Student: How can a small protein cover exposed hydrophobic side chains while also satisfying the charged and polar groups beside them? That is the problem at this site on formamidopyrimidine-DNA glycosylase from Bacteroidota.

The target is: MPEGPSIVILKEAVQQFSGQNIIDVSGNSSIDILRLKNKTILEFKSWGKHFLICFDDFTVKIHMLMFGTYLINEKKETIPRLRLVFTNGEINFYTCSIKILEGDINLYYNWEEDVMSENWNPEKAKKSLDKIPNKMICDALLEQDIFSGVGNIIKNEVLYRCKIHPESLVGKIPLEDIQKLIDESVIYSFQFLDWKKKYELKKHWLAHTKKKMCSL

The starting minibinder is: SKYDKAIEIFKDIYLKTDDPEIKAKALQAAVESLAKKNGITIDELLVKYKKGGGGDLDDMDPEEINEVYRRLVRRMGFDEEEIDKIIEENN

Predicted starting complex, target first:
């Protein structure tokens, strides 16, 4: 399942379409996809595991689920959930959940909760943890209203690096270890982002080489 | 069938690698093989295992997602110990 860094990669990969007009739409999503036709994308945003396509008075939210994928200027033989066509290319989304959020996107999300946001607030995270002293830290790290974008991969590495047993109760963990955990959630999320970017570049090169060697 | 053989290969890759990206690709390839075995798309396969059956991916709530994945992974032939670990690792 994509964690926050994977959604940030998606957001960065589609920046060329920010400010662009959608000239055509297709797909088998249950939303009214025709609302998107001839609309200009104001910006792309991410909150945790949510990918957001922002328009004037609504936002399209995409959750990639466990097996979701996207292709830029490429398509699979299967019908995408949503296909967006621009003068400078296209984006195709597969195996994902799509919803429309009406109105101001800031009413749906608190950007201080996303560990990769420039608005991330570690003091808010500390206060939130103080409210759940009897919860296991492994479960608290997965709370998207505290550590948005942290999934099991990031959680496991953060706990390992901080030397905190996953079943430790939040209220029993020393303050200095809580602070280290909060800091490491950010640090590792960005290190994981960098690793995924390098892997994605290598994957594209290897896929090209594999096709050439197989001589289809 | 050739799809059953493919599923077993990808399951073996998933269980033996420690690279998260290879794990994700192997699991996805196993799911794609299962969908092909059933003559349907992945999207149709996921909806099939949704509680009550039918509906749309857009209607899945968070609690349903994990149960669908558990049922799907079970259909691919992972044992119960492996299923619990897979759901944990892919939350």
């Amino acid at each position: 399942m994509p964690e926050g860094p994977s959604i940030v990669i998606l957001k960065e990969a589609v920046q060329q379409f920010s400010g662009q007009n959608i000239i055509d739409v297709s797909g088998n999503s249950s939303i009214d996809i025709l609302r998107l036709k001839n609309k200009t994308i104001l910006e792309f945003k991410s909150w945790g595991k949510h990918f957001l396509i922002c328009f004037d008075d609504f936002t399209v939210k995409i959750h990639m689920l466990m097996f979701g994928t996207y292709l830029i200027n490429e398509k699979k033989e299967t019908i995408p959930r949503l296909r967006l066509v621009f003068t400078n290319g296209e984006i195709n989304f597969y195996t994902c959940s799509i919803k429309i959020l009406e109105g101001d996107i800031n009413l749906y999300y608190n950007w201080e909760e996303d560990v990769m946001s420039e608005n991330w607030n570690p003091e808010k995270a500390k206060k939130s943890l103080d409210k759940i002293p009897n919860k296991m830290i492994c479960d608290a790290l997965l709370e998207q209203d505290i550590f948005s974008g942290v999934g099991n991969i990031i959680k496991n590495e953060v706990l390992y690096r901080c030397k905190i047993h996953p079943e430790s109760l939040v209220g029993k963990i020393p303050l200095e270890d809580i602070q280290k955990l909060i800091d490491e959630s950010v640090i590792y999320s960005f290190q994981f982002l960098d690793w995924k970017k390098k892997y994605e570049l290598k994957k594209h090169w290897l896929a090209h080489t594999k096709k050439k060697m197989c001589s289809l | 069938s050739k799809y059953d053989k493919a599923i077993e290969i990808f399951k073996d890759i998933y269980l033996k690698t420690d690279d998260p990206e290879i794990k994700a690709k192997a699991l996805q390839a196993a799911v794609e093989s299962l969908a092909k075995k059933n003559g349907i798309t992945i999207d149709e396969l996921l909806v099939k295992y949704k509680k009550g059956g039918g509906g749309d991916l857009d209607d899945m709530d968070p609690e349903e997602i994990n149960e669908v994945y558990r049922r799907l992974v079970r259909r691919m032939g992972f044992d119960e110990e492996e299923i619990d670990k897979i759901i944990e690792e892919n939350n």

Tutor: Every verdict on binding here comes from evaluating a predicted interface, so both structures and outcomes are computed, not measured. Each mutant is compared with the parent sequence, the best design up to that point.

Student: What happens with D56T, D58L and N91Y?

Tutor: The calculation strongly disfavors them. Both binder aspartates lose salt bridges to target R81. D58 also hydrogen-bonds to target S29, S30 and the I98 backbone, whereas leucine merely rests against S30. Y91 gives up the contact with target N152, and the binder shifts. The lost polar network is a plausible cause.

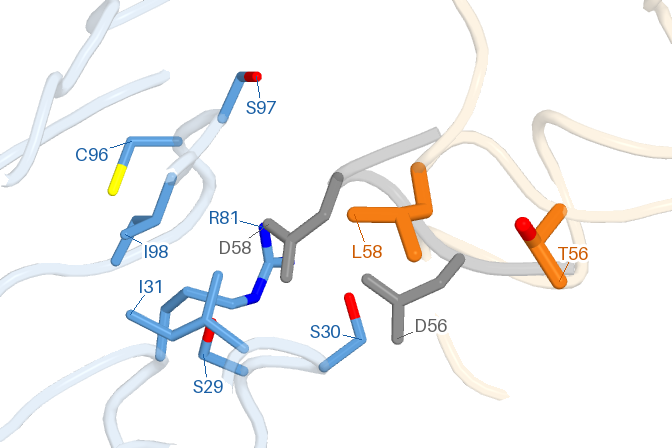
D58L and D56T near target S29, S30, R81 and I98, with old side chains gray, new ones orange and target residues blue. Throughout, dashed lines are the polar contacts of just the one model drawn; some don't hold up in repeat predictions, and the text doesn't count them.

Student: And Q28Y, D56L and L72R?

Tutor: They are predicted to be very harmful. In the parent sequence, D56 pairs with target R81, while Q28 and L72 graze target F67. The mutant cannot be placed reliably, so its contacts offer no explanation.

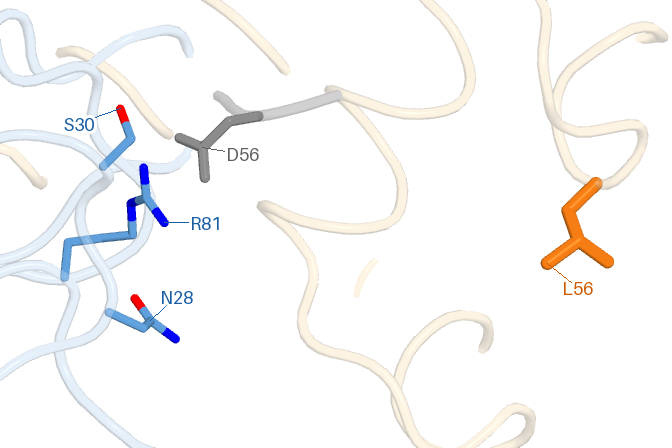
D56L overlaid on the parent's pose, near target N28, S30 and R81.

Student: How do E21T, V31M and E32P fare?

Tutor: This mutant is heavily disfavored. Binder position 21 loses its salt bridge to target K196, methionine only brushes target F67 where valine sat against it, and the pose moves. Proline may also disrupt helix 2, since it lacks a backbone amide hydrogen.

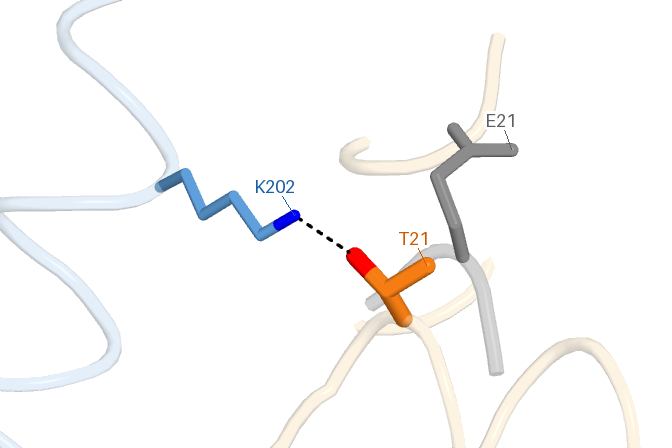
E21T near target K202, with the old binder overlaid on the new pose.

Student: What about L57F with Y69W?

Tutor: The prediction is that they do considerable harm. F57 adds contacts with target L65 and C96, but W69 loses target L65 and the hydrogen bond to the M66 backbone. Binder L46 also leaves target F67. The larger rings may fit poorly, though neither swap is tested alone.

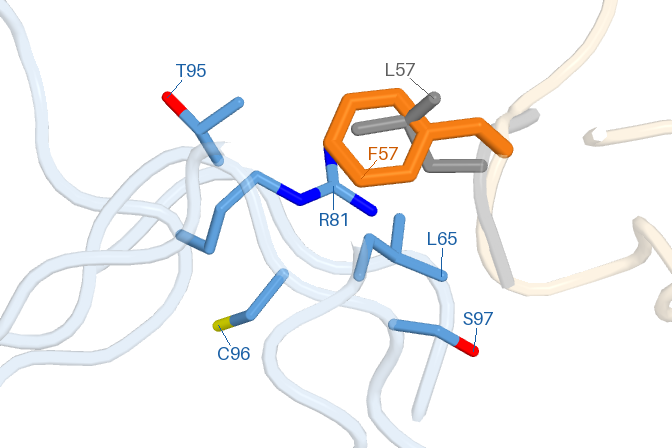
L57F among target L65, R81, T95 and C96.

Student: Suppose the swaps are E21Y, D58Y and E88H.

Tutor: That set is strongly disfavored by the calculation. Y58 lies against target L65, R81 and C96 in a shifted pose, without the aspartate's hydrogen bonds or salt bridge. Y21 trades target K196 for I153 and K202, and H88 loses target N152. New packing apparently cannot repay those polar bonds.

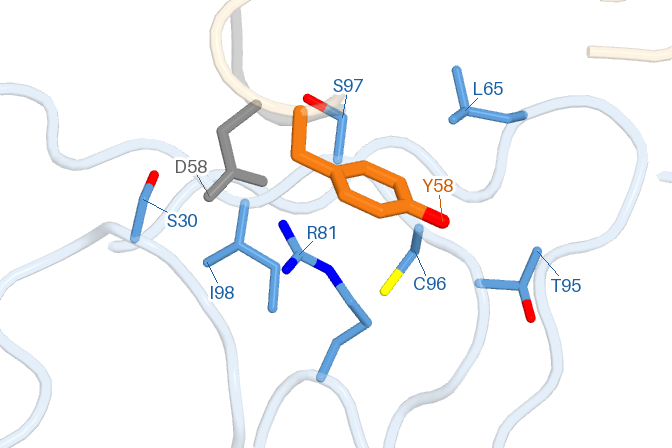
D58Y beside target S30, L65, R81 and C96.

Student: What comes of L57Q, D59E and E89V?

Tutor: Together they are predicted to be harmful. Q57 keeps leucine's contact with target R81 but loses T95, and binder D43 loses its hydrogen bond to that threonine. E59 stays marginal, while V89 settles against target N152. A hydrophobic side chain may suit position 57 better.

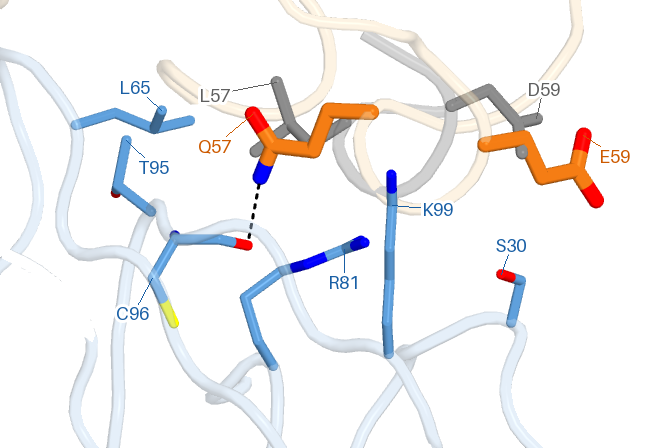
L57Q and D59E near target S30, R81, T95 and K99.

Student: And I42T, L46Y and N90S?

Tutor: The calculation disfavors this mutant. Y46 keeps target F67 and adds L65 and T95, but binder L27 comes off F67 and binder L57 off T95. S90 only skims target M66, which asparagine pressed against, and T42 remains peripheral. Perhaps the tyrosine displaces its neighbors.

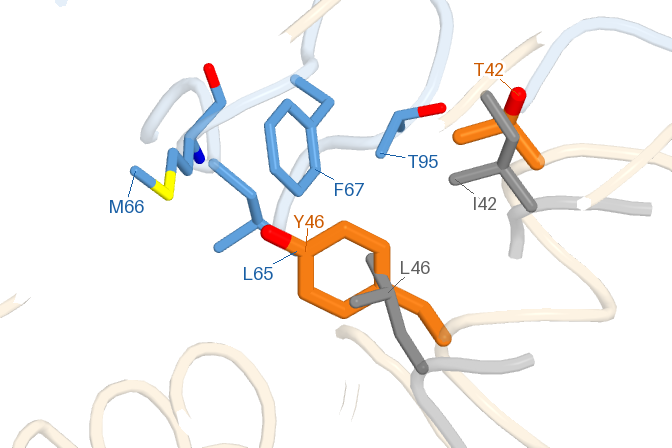
L46Y and I42T beside target L65, M66, F67 and T95.

Student: What do F10Y, D79T and N91Q do?

Tutor: They are predicted to be helpful, and this mutant becomes the parent sequence. N91 simply leans on target N152, whereas Q91 uses its backbone to hydrogen-bond with target K49 and the N152 backbone. Y10 scarcely reaches target M213, and position 79 has no lasting contact either way. A better anchored terminus could explain the gain, but no swap is isolated.

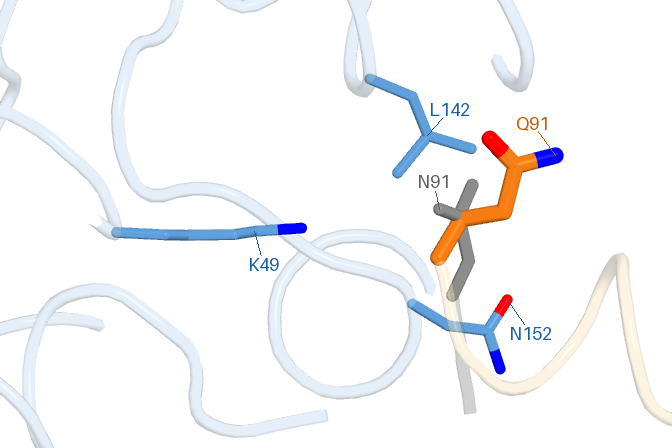
N91Q near target K49, L142 and N152.

Student: How about I9S with Y69K?

Tutor: That pair is predicted to be harmless, with no real gain, so the parent sequence stays. K69 still touches target M66 but loses tyrosine's hydrogen bond there and its contact with F67. S9 loses a faint contact with target L216. The pose shifts and binder I65 meets target L65, which may compensate.

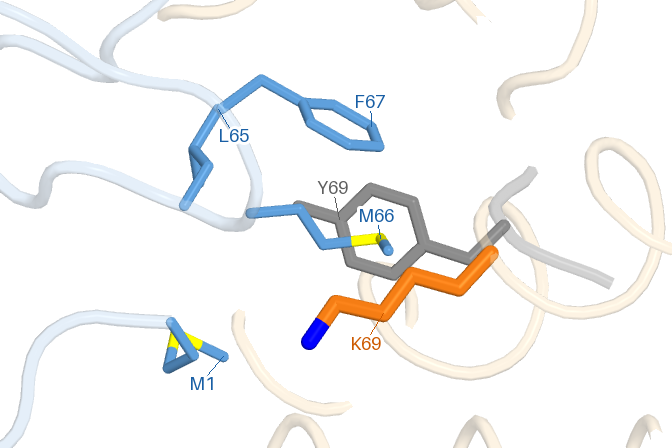
Y69K beside target M1, L65, M66 and F67.

Student: What follows from P20L, K25I and T41S?

Tutor: A large predicted penalty. In the parent sequence, P20 sits against target I153, T41 against T78, and K25 just reaches Y199 and L206. None of the replacements holds a steady contact, and the binder moves. Proline's rigidity may help position helix 2.

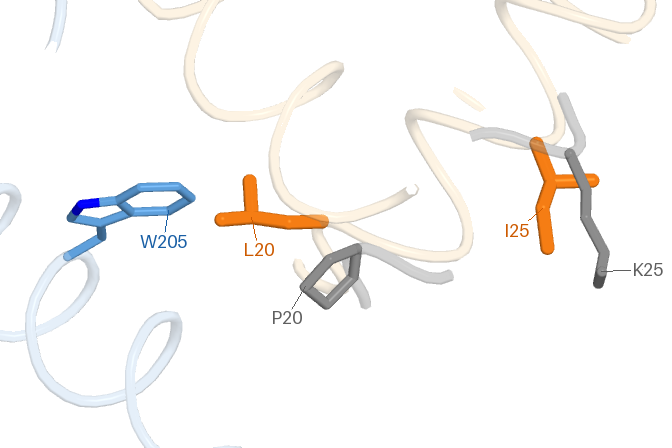
K25I and P20L near target W205, with the old binder overlaid on the new pose.

Student: And Q28M, L72I and E88Y?

Tutor: These are disfavored. M28 touches target F67 as glutamine does, and Y88 gains packing with target L142 and a hydrogen bond to K155. However, I72 loses leucine's contact with F67, so side-chain shape may matter there.

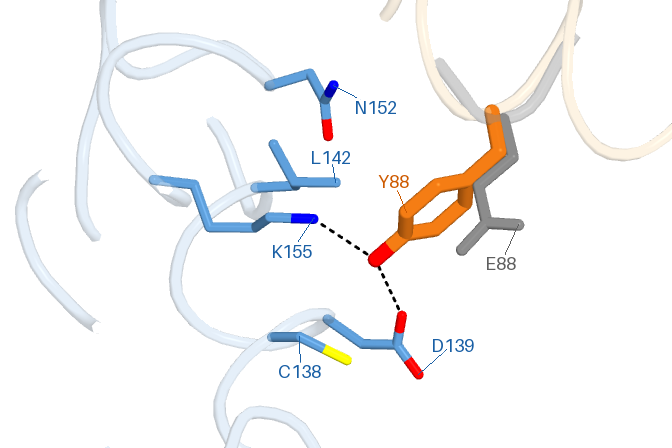
E88Y near target L142, N152 and K155.

Student: What is the verdict on I9V, D56Y and D58S?

Tutor: Very harmful, according to the prediction. The parent's D56 bonds to target S30, D58 holds its polar network, and I9 is peripheral. No trustworthy pose emerges for the mutant, but serine plausibly lacks the charge and reach needed at position 58.

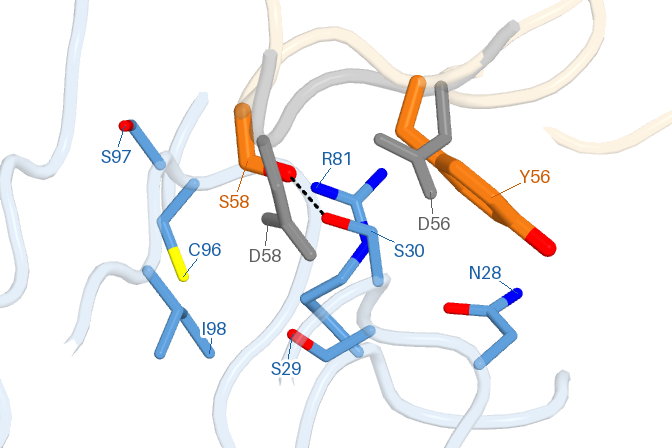
D58S and D56Y with target S29, S30, R81 and I98.

Student: How do D43E, L72D and E88R turn out?

Tutor: The calculation disfavors them by a wide margin. E43 exchanges the hydrogen bond to target T95 for a salt bridge with R81, while position 88 still hardly reaches target N152. Binder positions 72 and 46 both lose target F67. A carboxylate is probably a poor substitute for leucine beside that ring.

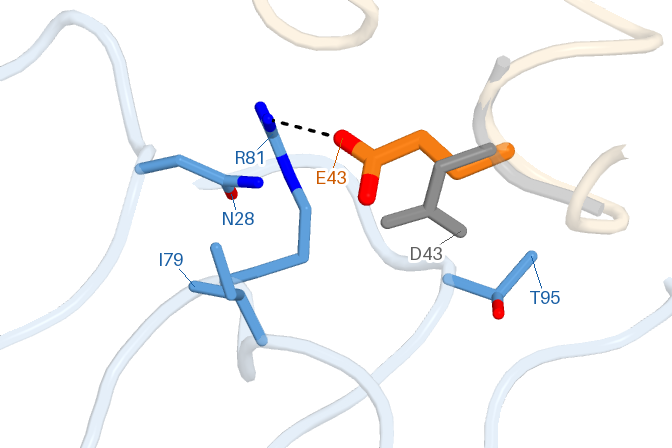
D43E near target R81 and T95.

Student: What about Q28R and K51P?

Tutor: This pair is favored, and both swaps join the parent sequence. R28 keeps the contact with target F67 and adds a hydrogen bond to its backbone, despite the positive target K76 nearby. Binder I65 gains target L65, although binder L72 and T41 lose their packing. Position 51 has no stable contact before or after, so any effect of proline may come through loop shape.

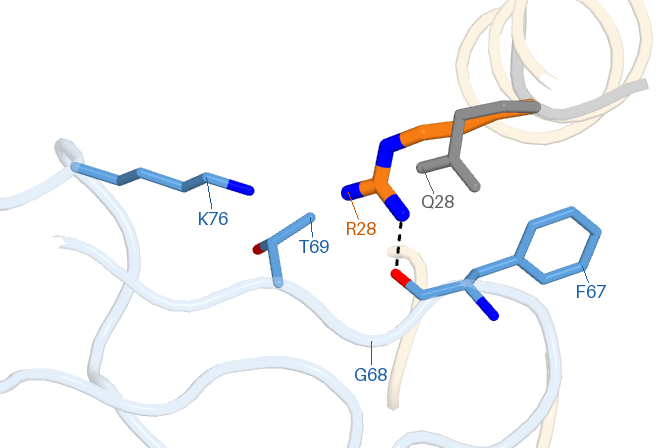
Q28R beside target F67, G68, T69 and K76.

Student: And N38E, D56N and I65L?

Tutor: They are predicted to be helpful and are carried forward. The contacts do not explain why. N56 gives up a hydrogen bond to target S30 and a salt bridge to R81. Binder position 65 meets target L65 with either side chain, and position 38 engages nothing steadily.

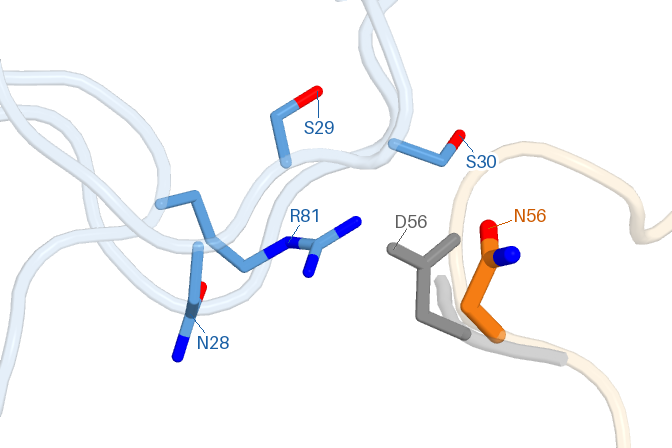
D56N near target N28, S29, S30 and R81.

Student: Which design comes out best overall?

Tutor: The one carrying F10Y, Q28R, N38E, K51P, D56N, I65L, D79T and N91Q. It is strongly favored over the start, and its interface is predicted with confidence.

Its sequence is: SKYDKAIEIYKDIYLKTDDPEIKAKALRAAVESLAKKEGITIDELLVKYKPGGGGNLDDMDPEELNEVYRRLVRRMGFTEEEIDKIIEENQ

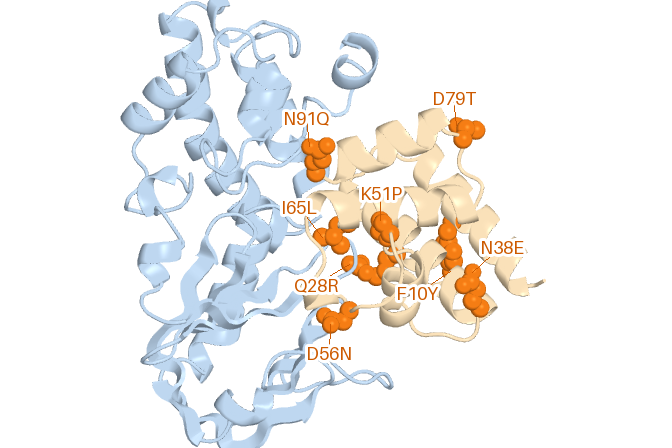
The final complex, with the target pale blue, the binder pale orange and side chains that differ from the start as orange spheres.

Student: So what does this target want from a binder?

Tutor: The predictions favor a largely hydrophobic cradle for target F67, formed by binder L27, R28, V31, L46, Y69 and L72. Alongside it, binder L65 covers target L65, and Y69 and N90 cover target M66. They also favor aspartate at binder position 58, bonding to target S29, S30, R81 and I98, with binder L57 and D43 holding target T95. At the edges, binder P20 meets target I153 and W205, acidic D18 and E21 pair with target K202 and K196, and the Q91 backbone bonds to target N152.

Mutants that replace D58 or L72, or put larger rings at binder positions 46 or 57, are all disfavored, though each carries other swaps too. Position 56 can do without its charge, and position 69 can accept lysine. Above all, the predictions argue against gaining new contacts at the expense of the aspartate's network or the packing around target F67.